# Side-chain replacements in a minibinder for phosphoglycerate mutase

The target is phosphoglycerate mutase from Betaproteobacteria.

Target sequence: MTTTRFCLVRHGETDWNVERRLQGFTDIPLNEKGVRQANQMASALQAIDLQFDVLYASDLQRAAQTAQAIEKVFGVSAIAHKALRERNLGALQGLTTQEAPDLEPELWNTHLRRSLHEELRGGESIAQFANRIKDALEQICLKHAGKTVLLVSHGGALDMMYRIASNQALDADKAISVPNASLSWISHDGQSWKVDNWADVSHLEGLALDNLDL

Starting binder: SEAERALEAFLEFAKDEAKRFQEEVDEYEEEFKDNPEVRRKLRKLKRKMEEVRELAEDLYEDSFGDFRKKVKKAFERAVELLEEALEKIIKKAR

Predicted structure:
Amino acid sequence: MTTTRFCLVRHGETDWNVERRLQGFTDIPLNEKGVRQANQMASALQAIDLQFDVLYASDLQRAAQTAQAIEKVFGVSAIAHKALRERNLGALQGLTTQEAPDLEPELWNTHLRRSLHEELRGGESIAQFANRIKDALEQICLKHAGKTVLLVSHGGALDMMYRIASNQALDADKAISVPNASLSWISHDGQSWKVDNWADVSHLEGLALDNLDL
Amino acid sequence: SEAERALEAFLEFAKDEAKRFQEEVDEYEEEFKDNPEVRRKLRKLKRKMEEVRELAEDLYEDSFGDFRKKVKKAFERAVELLEEALEKIIKKAR
Repeated sequence: MTTTRFCLVRHGETDWNVERRLQGFTDIPLNEKGVRQANQMASALQAIDLQFDVLYASDLQRAAQTAQAIEKVFGVSAIAHKALRERNLGALQGLTTQEAPDLEPELWNTHLRRSLHEELRGGESIAQFANRIKDALEQICLKHAGKTVLLVSHGGALDMMYRIASNQALDADKAISVPNASLSWISHDGQSWKVDNWADVSHLEGLALDNLDL
Repeated sequence: SEAERALEAFLEFAKDEAKRFQEEVDEYEEEFKDNPEVRRKLRKLKRKMEEVRELAEDLYEDSFGDFRKKVKKAFERAVELLEEALEKIIKKAR
């Protein structure tokens, strides 16, 4: 059996994260802290000597900028992939979590319930989002069979990858933690997906040990 | 909320650990003020502690439940490793 491994990384902070403003497909760049986070992540990955064969990233700026820090440190080029974008949140995009229940109560409730087949106006249903992510992961598996893929994406997309890999119900309301700069591992053995480790933070120890001139 | 109070407690804990380490290193920087190589290594440890603290705080803020415990444990281990590195630098310098 040929096992393809994915190391999943969430993009760094944006101003819309700080404002609790829903981003989706809106192309918001990293803020200053987000750039620092991306650089610290890239350094931490180097410190643990992360082994990977190919780097993928969502084509949205916040993911591409995070991947750029990794490109510089490892001397590789990221493959931008539109299918790795966050869920298209449609008319909820640009609203804060405080504004959304007042301005778009029905869409907000659809979002909170994770309604499987109901589209967000101008956006994706959970089922459509899941299919997009699943198809992207399968395409990458076929192209890079047996390799290790480093993949930079978004909180909702990584949560979806968790659900796909763990065979969790797509509409289950329990979110999994996807901290910025954490490392999450899933794999495909040619037959099925598996979650190998989620939100790993061992690179924090690696950062402490890296490049010490003792 | 409970989550907010936990975050504030961790931020204070992480800041206090980093400050304690920096003060310890500052004492050694004075002891070895005439040894540029040792002082360079000590300043590097201070920078690493700040990088570790910042990364840990970001990870903790963006996580919840059992993942926060994982982050705190990883931070404590990282601090321990920096203390061990400090001891090795000082032992070799003396």

All structures and effects described here come from a structural model, so they are plausible predictions that no experiment has checked.

1. The first mutant is A56D+A78V+I89A. In the starting binder, our first parent, A56 rests against the target's L204, A78 grazes L204, E205 and A208, and I89 leans on L214. Predicted affinity decreases sharply, and the model finds no convincing way to dock the binder. A charge beside a leucine, extra bulk at 78 or a lost hydrophobic contact could each be responsible.

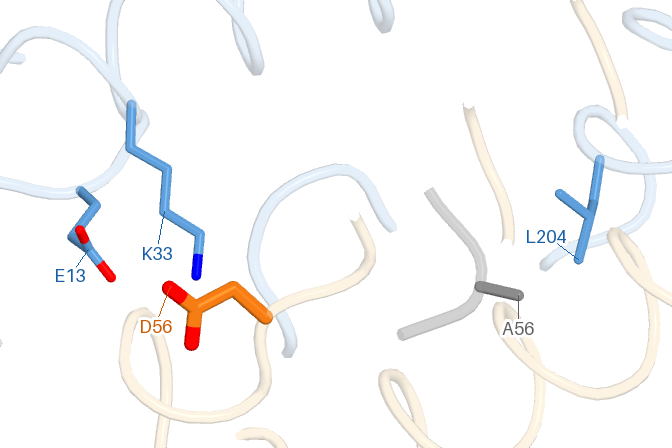
A56D, overlaid on the parent's pose, near target E13, K33 and L204, with the old side chain gray, the new one orange and target residues blue. Only one of the repeated predictions is pictured each time, with dashes for its possible hydrogen bonds; some don't hold up in repeat predictions, and the text doesn't count them.

2. L55F puts an aromatic ring on the binder's second helix, where leucine touches target L204. The replacement is predicted to be harmless but no help, and the parent stays. The ring reaches target Q40, M41, A44, A181, H203 and L207 as well as L204, while binder K92 loses its hydrogen bond to L214. Touching more of the target does not guarantee a gain.

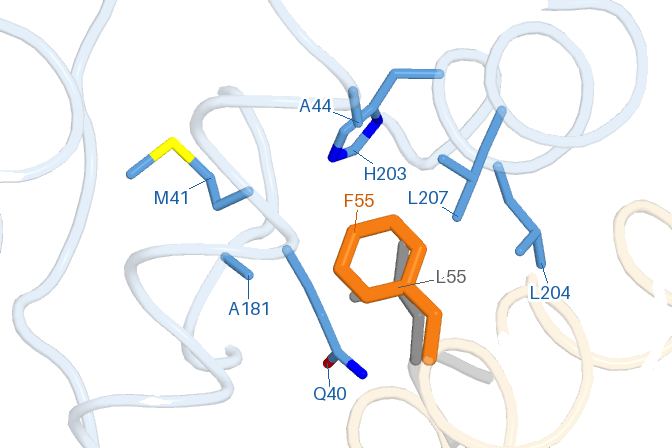
L55F with target Q40, M41, A44, A181, H203, L204 and L207.

3. In D58N+A78L, the binder's D58 starts in a salt bridge with target K33, and A78 only brushes L204, E205 and A208. By the model, this mutant is far less likely to bind, and it is dropped. No reliable pose emerges. Losing the salt bridge could matter, but this is also another setback involving a larger residue at 78, which hints at crowding.

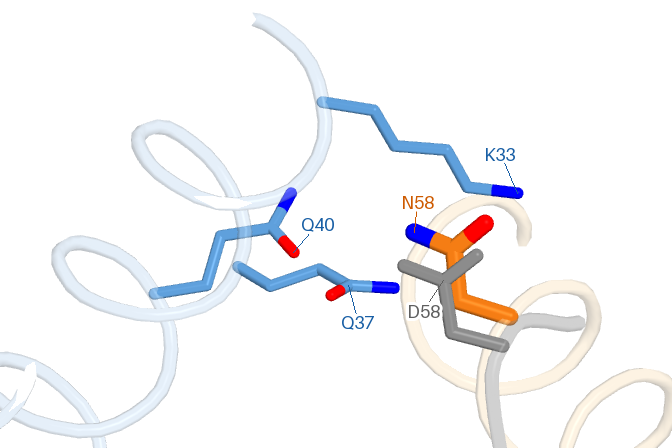
D58N beside target K33, Q37 and Q40.

4. K48N shortens a binder lysine that lies against target L212 and hydrogen-bonds to the backbone of L207 and D210. The modelled interaction gets stronger, and this mutant becomes the parent. Asparagine keeps both backbone partners and adds A208, while binder K44 trades its hydrogen bond to N211 for a salt bridge with D210 and contact with L212. A short amide probably suits the exposed backbone where the target's helix gives way to its tail.

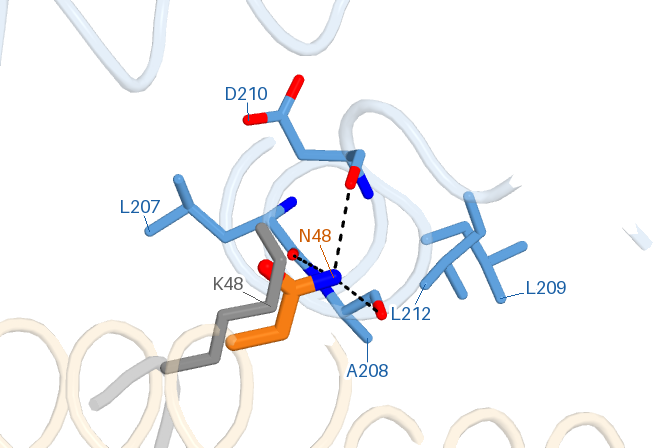
K48N among target L207, A208, L209, D210 and L212.

5. Next, L55S shrinks the binder leucine that now contacts target L204 and L207. Predicted affinity is essentially unchanged, so the leucine is kept. Serine hardly reaches Q40, L204 or L207, and a few neighboring contacts lapse, though binder E54 picks up a salt bridge with target R36. The leucine's packing seems to be dispensable.

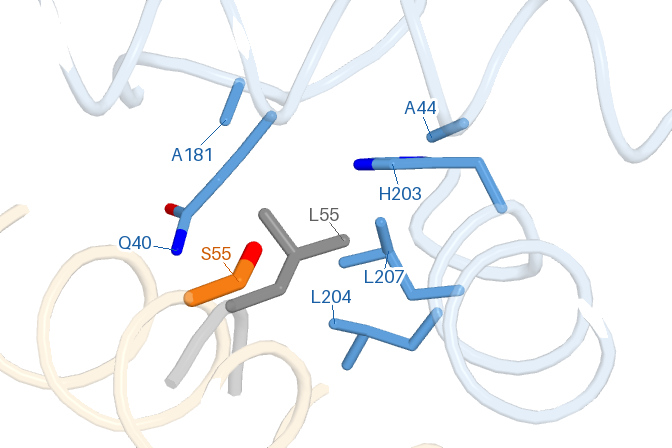
L55S with target Q40, A44, A181, H203, L204 and L207.

6. K41V+L59Y+K70V alters three binder sites. K41 hydrogen-bonds to the backbone of target D213, L59 nestles against A181, S182, V201 and L204, and K70 touches V201 and bonds to the backbone of W198 and A199. The combination is predicted to be neutral and is not carried forward. Both valines make only glancing contact, while tyrosine keeps the leucine's partners and adds hydrogen bonds to H203 and the A181 backbone. Gains and losses may cancel.

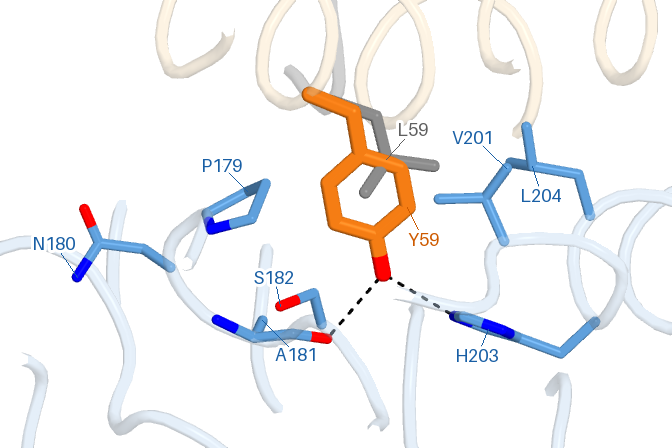
L59Y with target P179, N180, A181, S182, V201, H203 and L204.

7. L59H+V71I replaces the same binder leucine, in its patch of target A181, S182, V201 and L204, along with a valine that skims V201 and L204. The modelled interaction gets much weaker, leaving the parent in place. With no dependable pose to inspect, the cause is uncertain. Histidine may be too polar for this mostly hydrophobic patch, or isoleucine may crowd it.

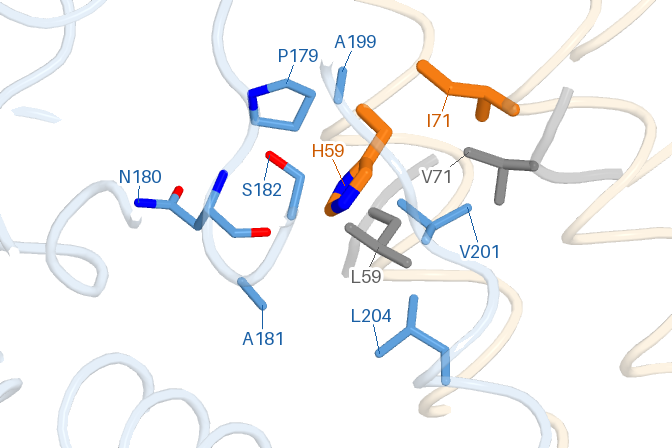
L59H and V71I near target P179, N180, A181, S182, A199, V201 and L204.

8. F64N+F67R+L81E makes three hydrophobic binder residues polar. F64 touches target S177, F67 covers P179, A199 and V201, and L81 lies along E205 and L209. Together the replacements are predicted to be harmful, and they are discarded. N64 has no lasting contact, R67 retains only A199, and E81 still meets L209 but sits near the like-charged E205. Lost packing and charge repulsion are both plausible causes.

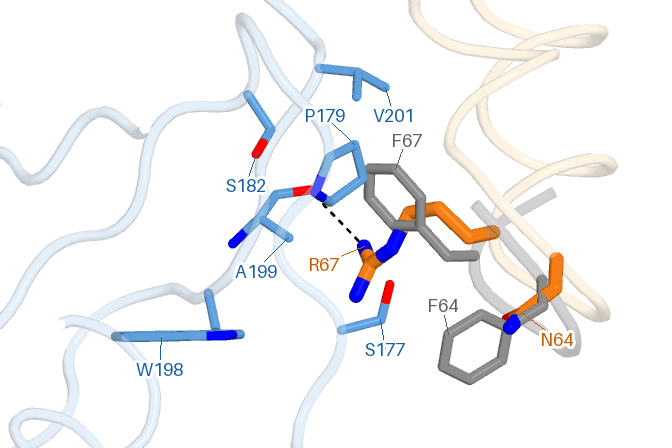
F67R and F64N with target S177, P179, S182, W198, A199 and V201.

9. L59I+F64E changes the binder leucine facing target A181, S182, V201 and L204, and the loop phenylalanine next to S177. Predicted affinity increases, giving a new parent. Isoleucine contacts just A181 and V201, and E64 has no stable partner on the target. The contacts do not explain the gain, and neither replacement can take sole credit, but a ring at 64 appears unnecessary.

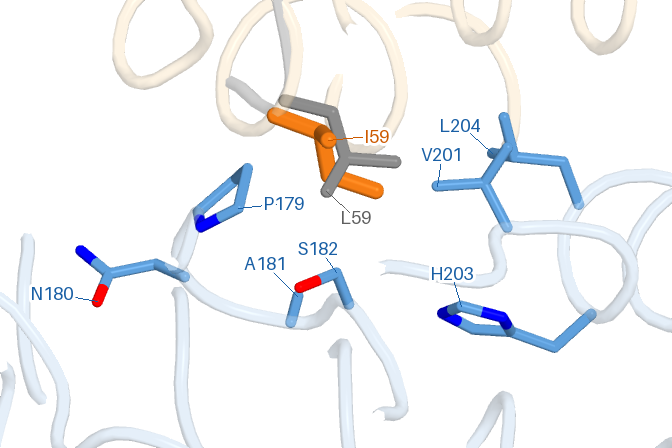
L59I with target P179, N180, A181, S182, V201, H203 and L204.

10. Now comes D62W+A78K. The binder's D62 forms a salt bridge with target R10, touches P179 and hydrogen-bonds to the N180 backbone, while A78 sits lightly against L204, E205 and A208. The model makes this mutant much less likely to bind, so the parent stands. It cannot be placed on the target with confidence. Tryptophan cannot form the salt bridge, and lysine adds bulk at 78, so either could be the cause.

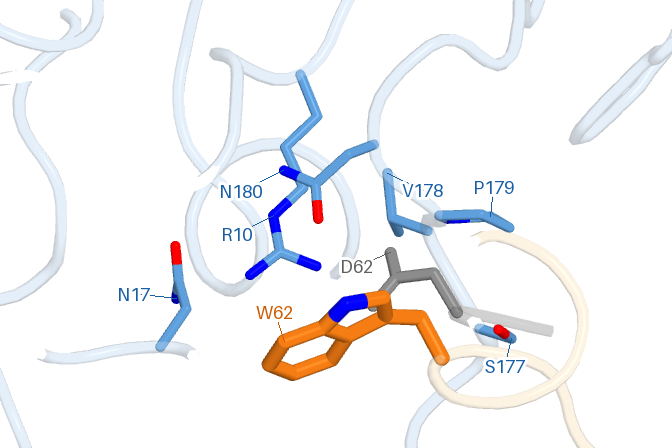
D62W with target R10, N17, S177, V178, P179 and N180.

11. A78K alone changes only the binder alanine beside target L204, E205 and A208. Predicted affinity falls steeply, and alanine stays. Again there is no credible pose. This replacement is enough to account for the previous result, leaving the effect of D62W unknown. Valine, leucine and lysine at 78 all accompany a loss of the pose, suggesting that the binder's third helix runs too close to the target's helix to fit them.

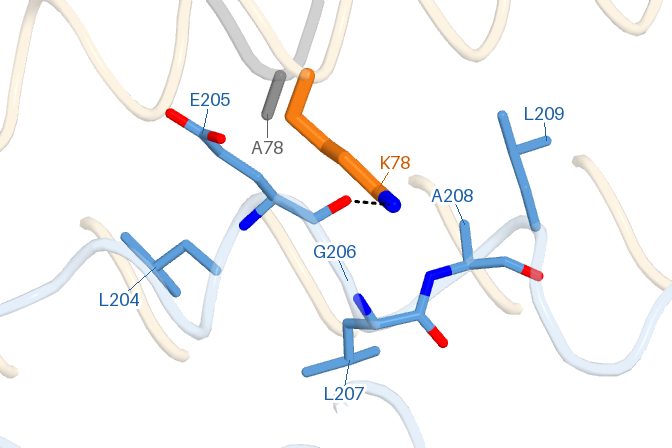
A78K facing target L204, E205, G206, L207, A208 and L209.

12. E51N+D58N+S63A removes two negative charges and a hydroxyl from the binder. E51 touches target L207 close to the acidic D210, D58 now pairs with R36, and S63 just reaches P179. The set is predicted to be helpful and becomes the parent. N51 keeps L207 without the like-charge pairing, N58 hydrogen-bonds to Q40, and A63 settles against P179. Less repulsion and snugger packing may both contribute. Since D58N is tolerated here, A78L looks the likelier cause of the drop in mutant 3.

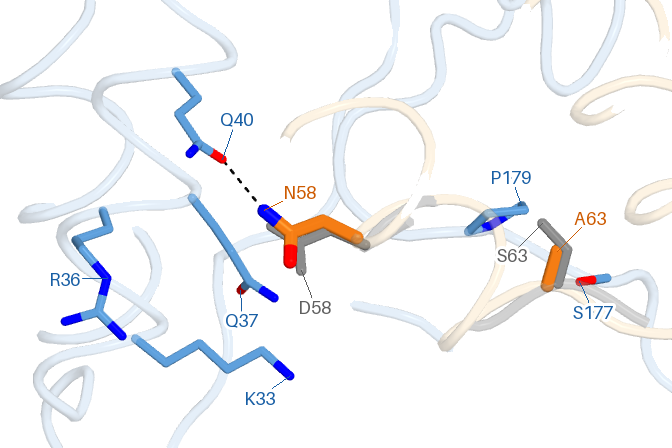
D58N and S63A with target K33, R36, Q37, Q40, S177 and P179.

13. In N48Y+L55M, the binder's N48 begins hydrogen-bonded to the backbone of target A208 and D210, and L55 lies on L204 and L207. The modelled interaction weakens greatly, and both replacements are set aside. Y48 merely rests on N211, while M55 meets Q40, A44 and L204. Binder K41 and K44 also lose their polar links to D213 and D210. Position 55 has tolerated both larger and smaller residues, so the lost bonds at 48 are the stronger suspect.

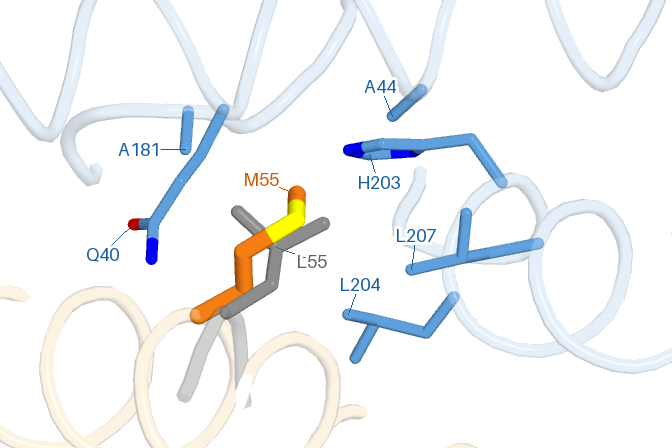
L55M with target Q40, A44, A181, H203, L204 and L207.

14. L55Y offers tyrosine in place of the binder leucine on target L204 and L207. Predicted affinity decreases, and the parent is retained. Tyrosine reaches the same broad pocket as phenylalanine did and adds hydrogen bonds to target H203 and the A181 backbone, so the contacts alone do not explain the loss. Burying the hydroxyl may cost more than those bonds return, although the parent has also changed since L55F.

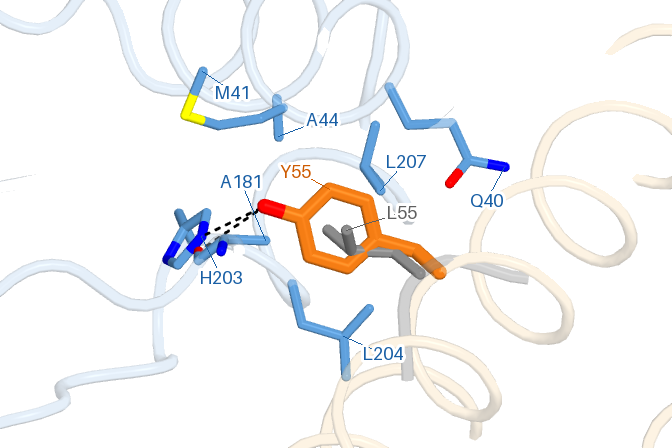
L55Y with target Q40, M41, A44, A181, H203, L204 and L207.

15. N48A+V52E+F67Q replaces the binder asparagine bonded to the backbone of target A208 and D210, a valine against L207 and A208, and the phenylalanine spanning I176, S177, W198 and A199. This combination is predicted to be very harmful and is not kept. A48 scarcely touches N211, while E52 and Q67 trade their packing for backbone hydrogen bonds to A208 and A199, respectively. As with N48Y+L55M, binder K41 and K44 lose their polar links to the tail. Both a loosened tail and lost hydrophobic contact probably play a part.

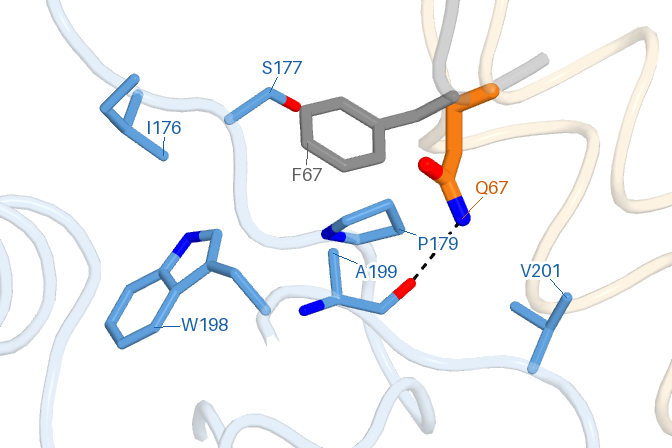
F67Q with target I176, S177, P179, W198, A199 and V201.

The best design overall is mutant 12, which carries K48N+E51N+D58N+L59I+S63A+F64E and is predicted to bind far more strongly than the starting binder.

Final binder: SEAERALEAFLEFAKDEAKRFQEEVDEYEEEFKDNPEVRRKLRKLKRNMENVRELAENIYEDAEGDFRKKVKKAFERAVELLEEALEKIIKKAR

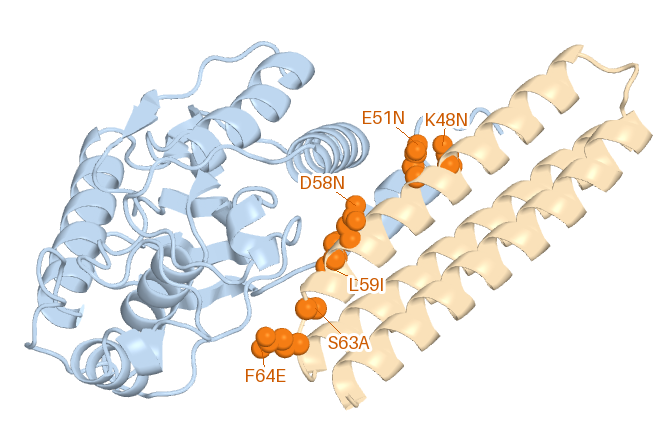
The final complex, with the target pale blue, the binder pale orange and side chains that differ from the start shown as orange spheres.

The predictions favor a binder that cradles the target's L204–L209 stretch with hydrophobic residues at 52, 55, 56, 81 and 82, and keeps a small alanine at 78. For the target's tail, they favor asparagine at binder position 48 to hydrogen-bond with the backbone, flanked by K44 near D210 and K41 near D213. At the other end, the best model places binder I59 on target A181 and V201, A63 on P179, F67 across I176, S177, W198 and A199, and D62 against R10. Neutral amides fit at 51 and 58, and 64 need not be hydrophobic. Most of these preferences come from combined replacements or retained contacts, so they are less certain than those at 48 and 78.

The model argues most clearly against bulk at binder position 78, and also against tyrosine at 55, where extra contacts bring no predicted benefit. More tentatively, it disfavors giving up the hydrogen bonds at 48, making 52 or 67 polar, and placing acidic side chains near the target's E205 or D210.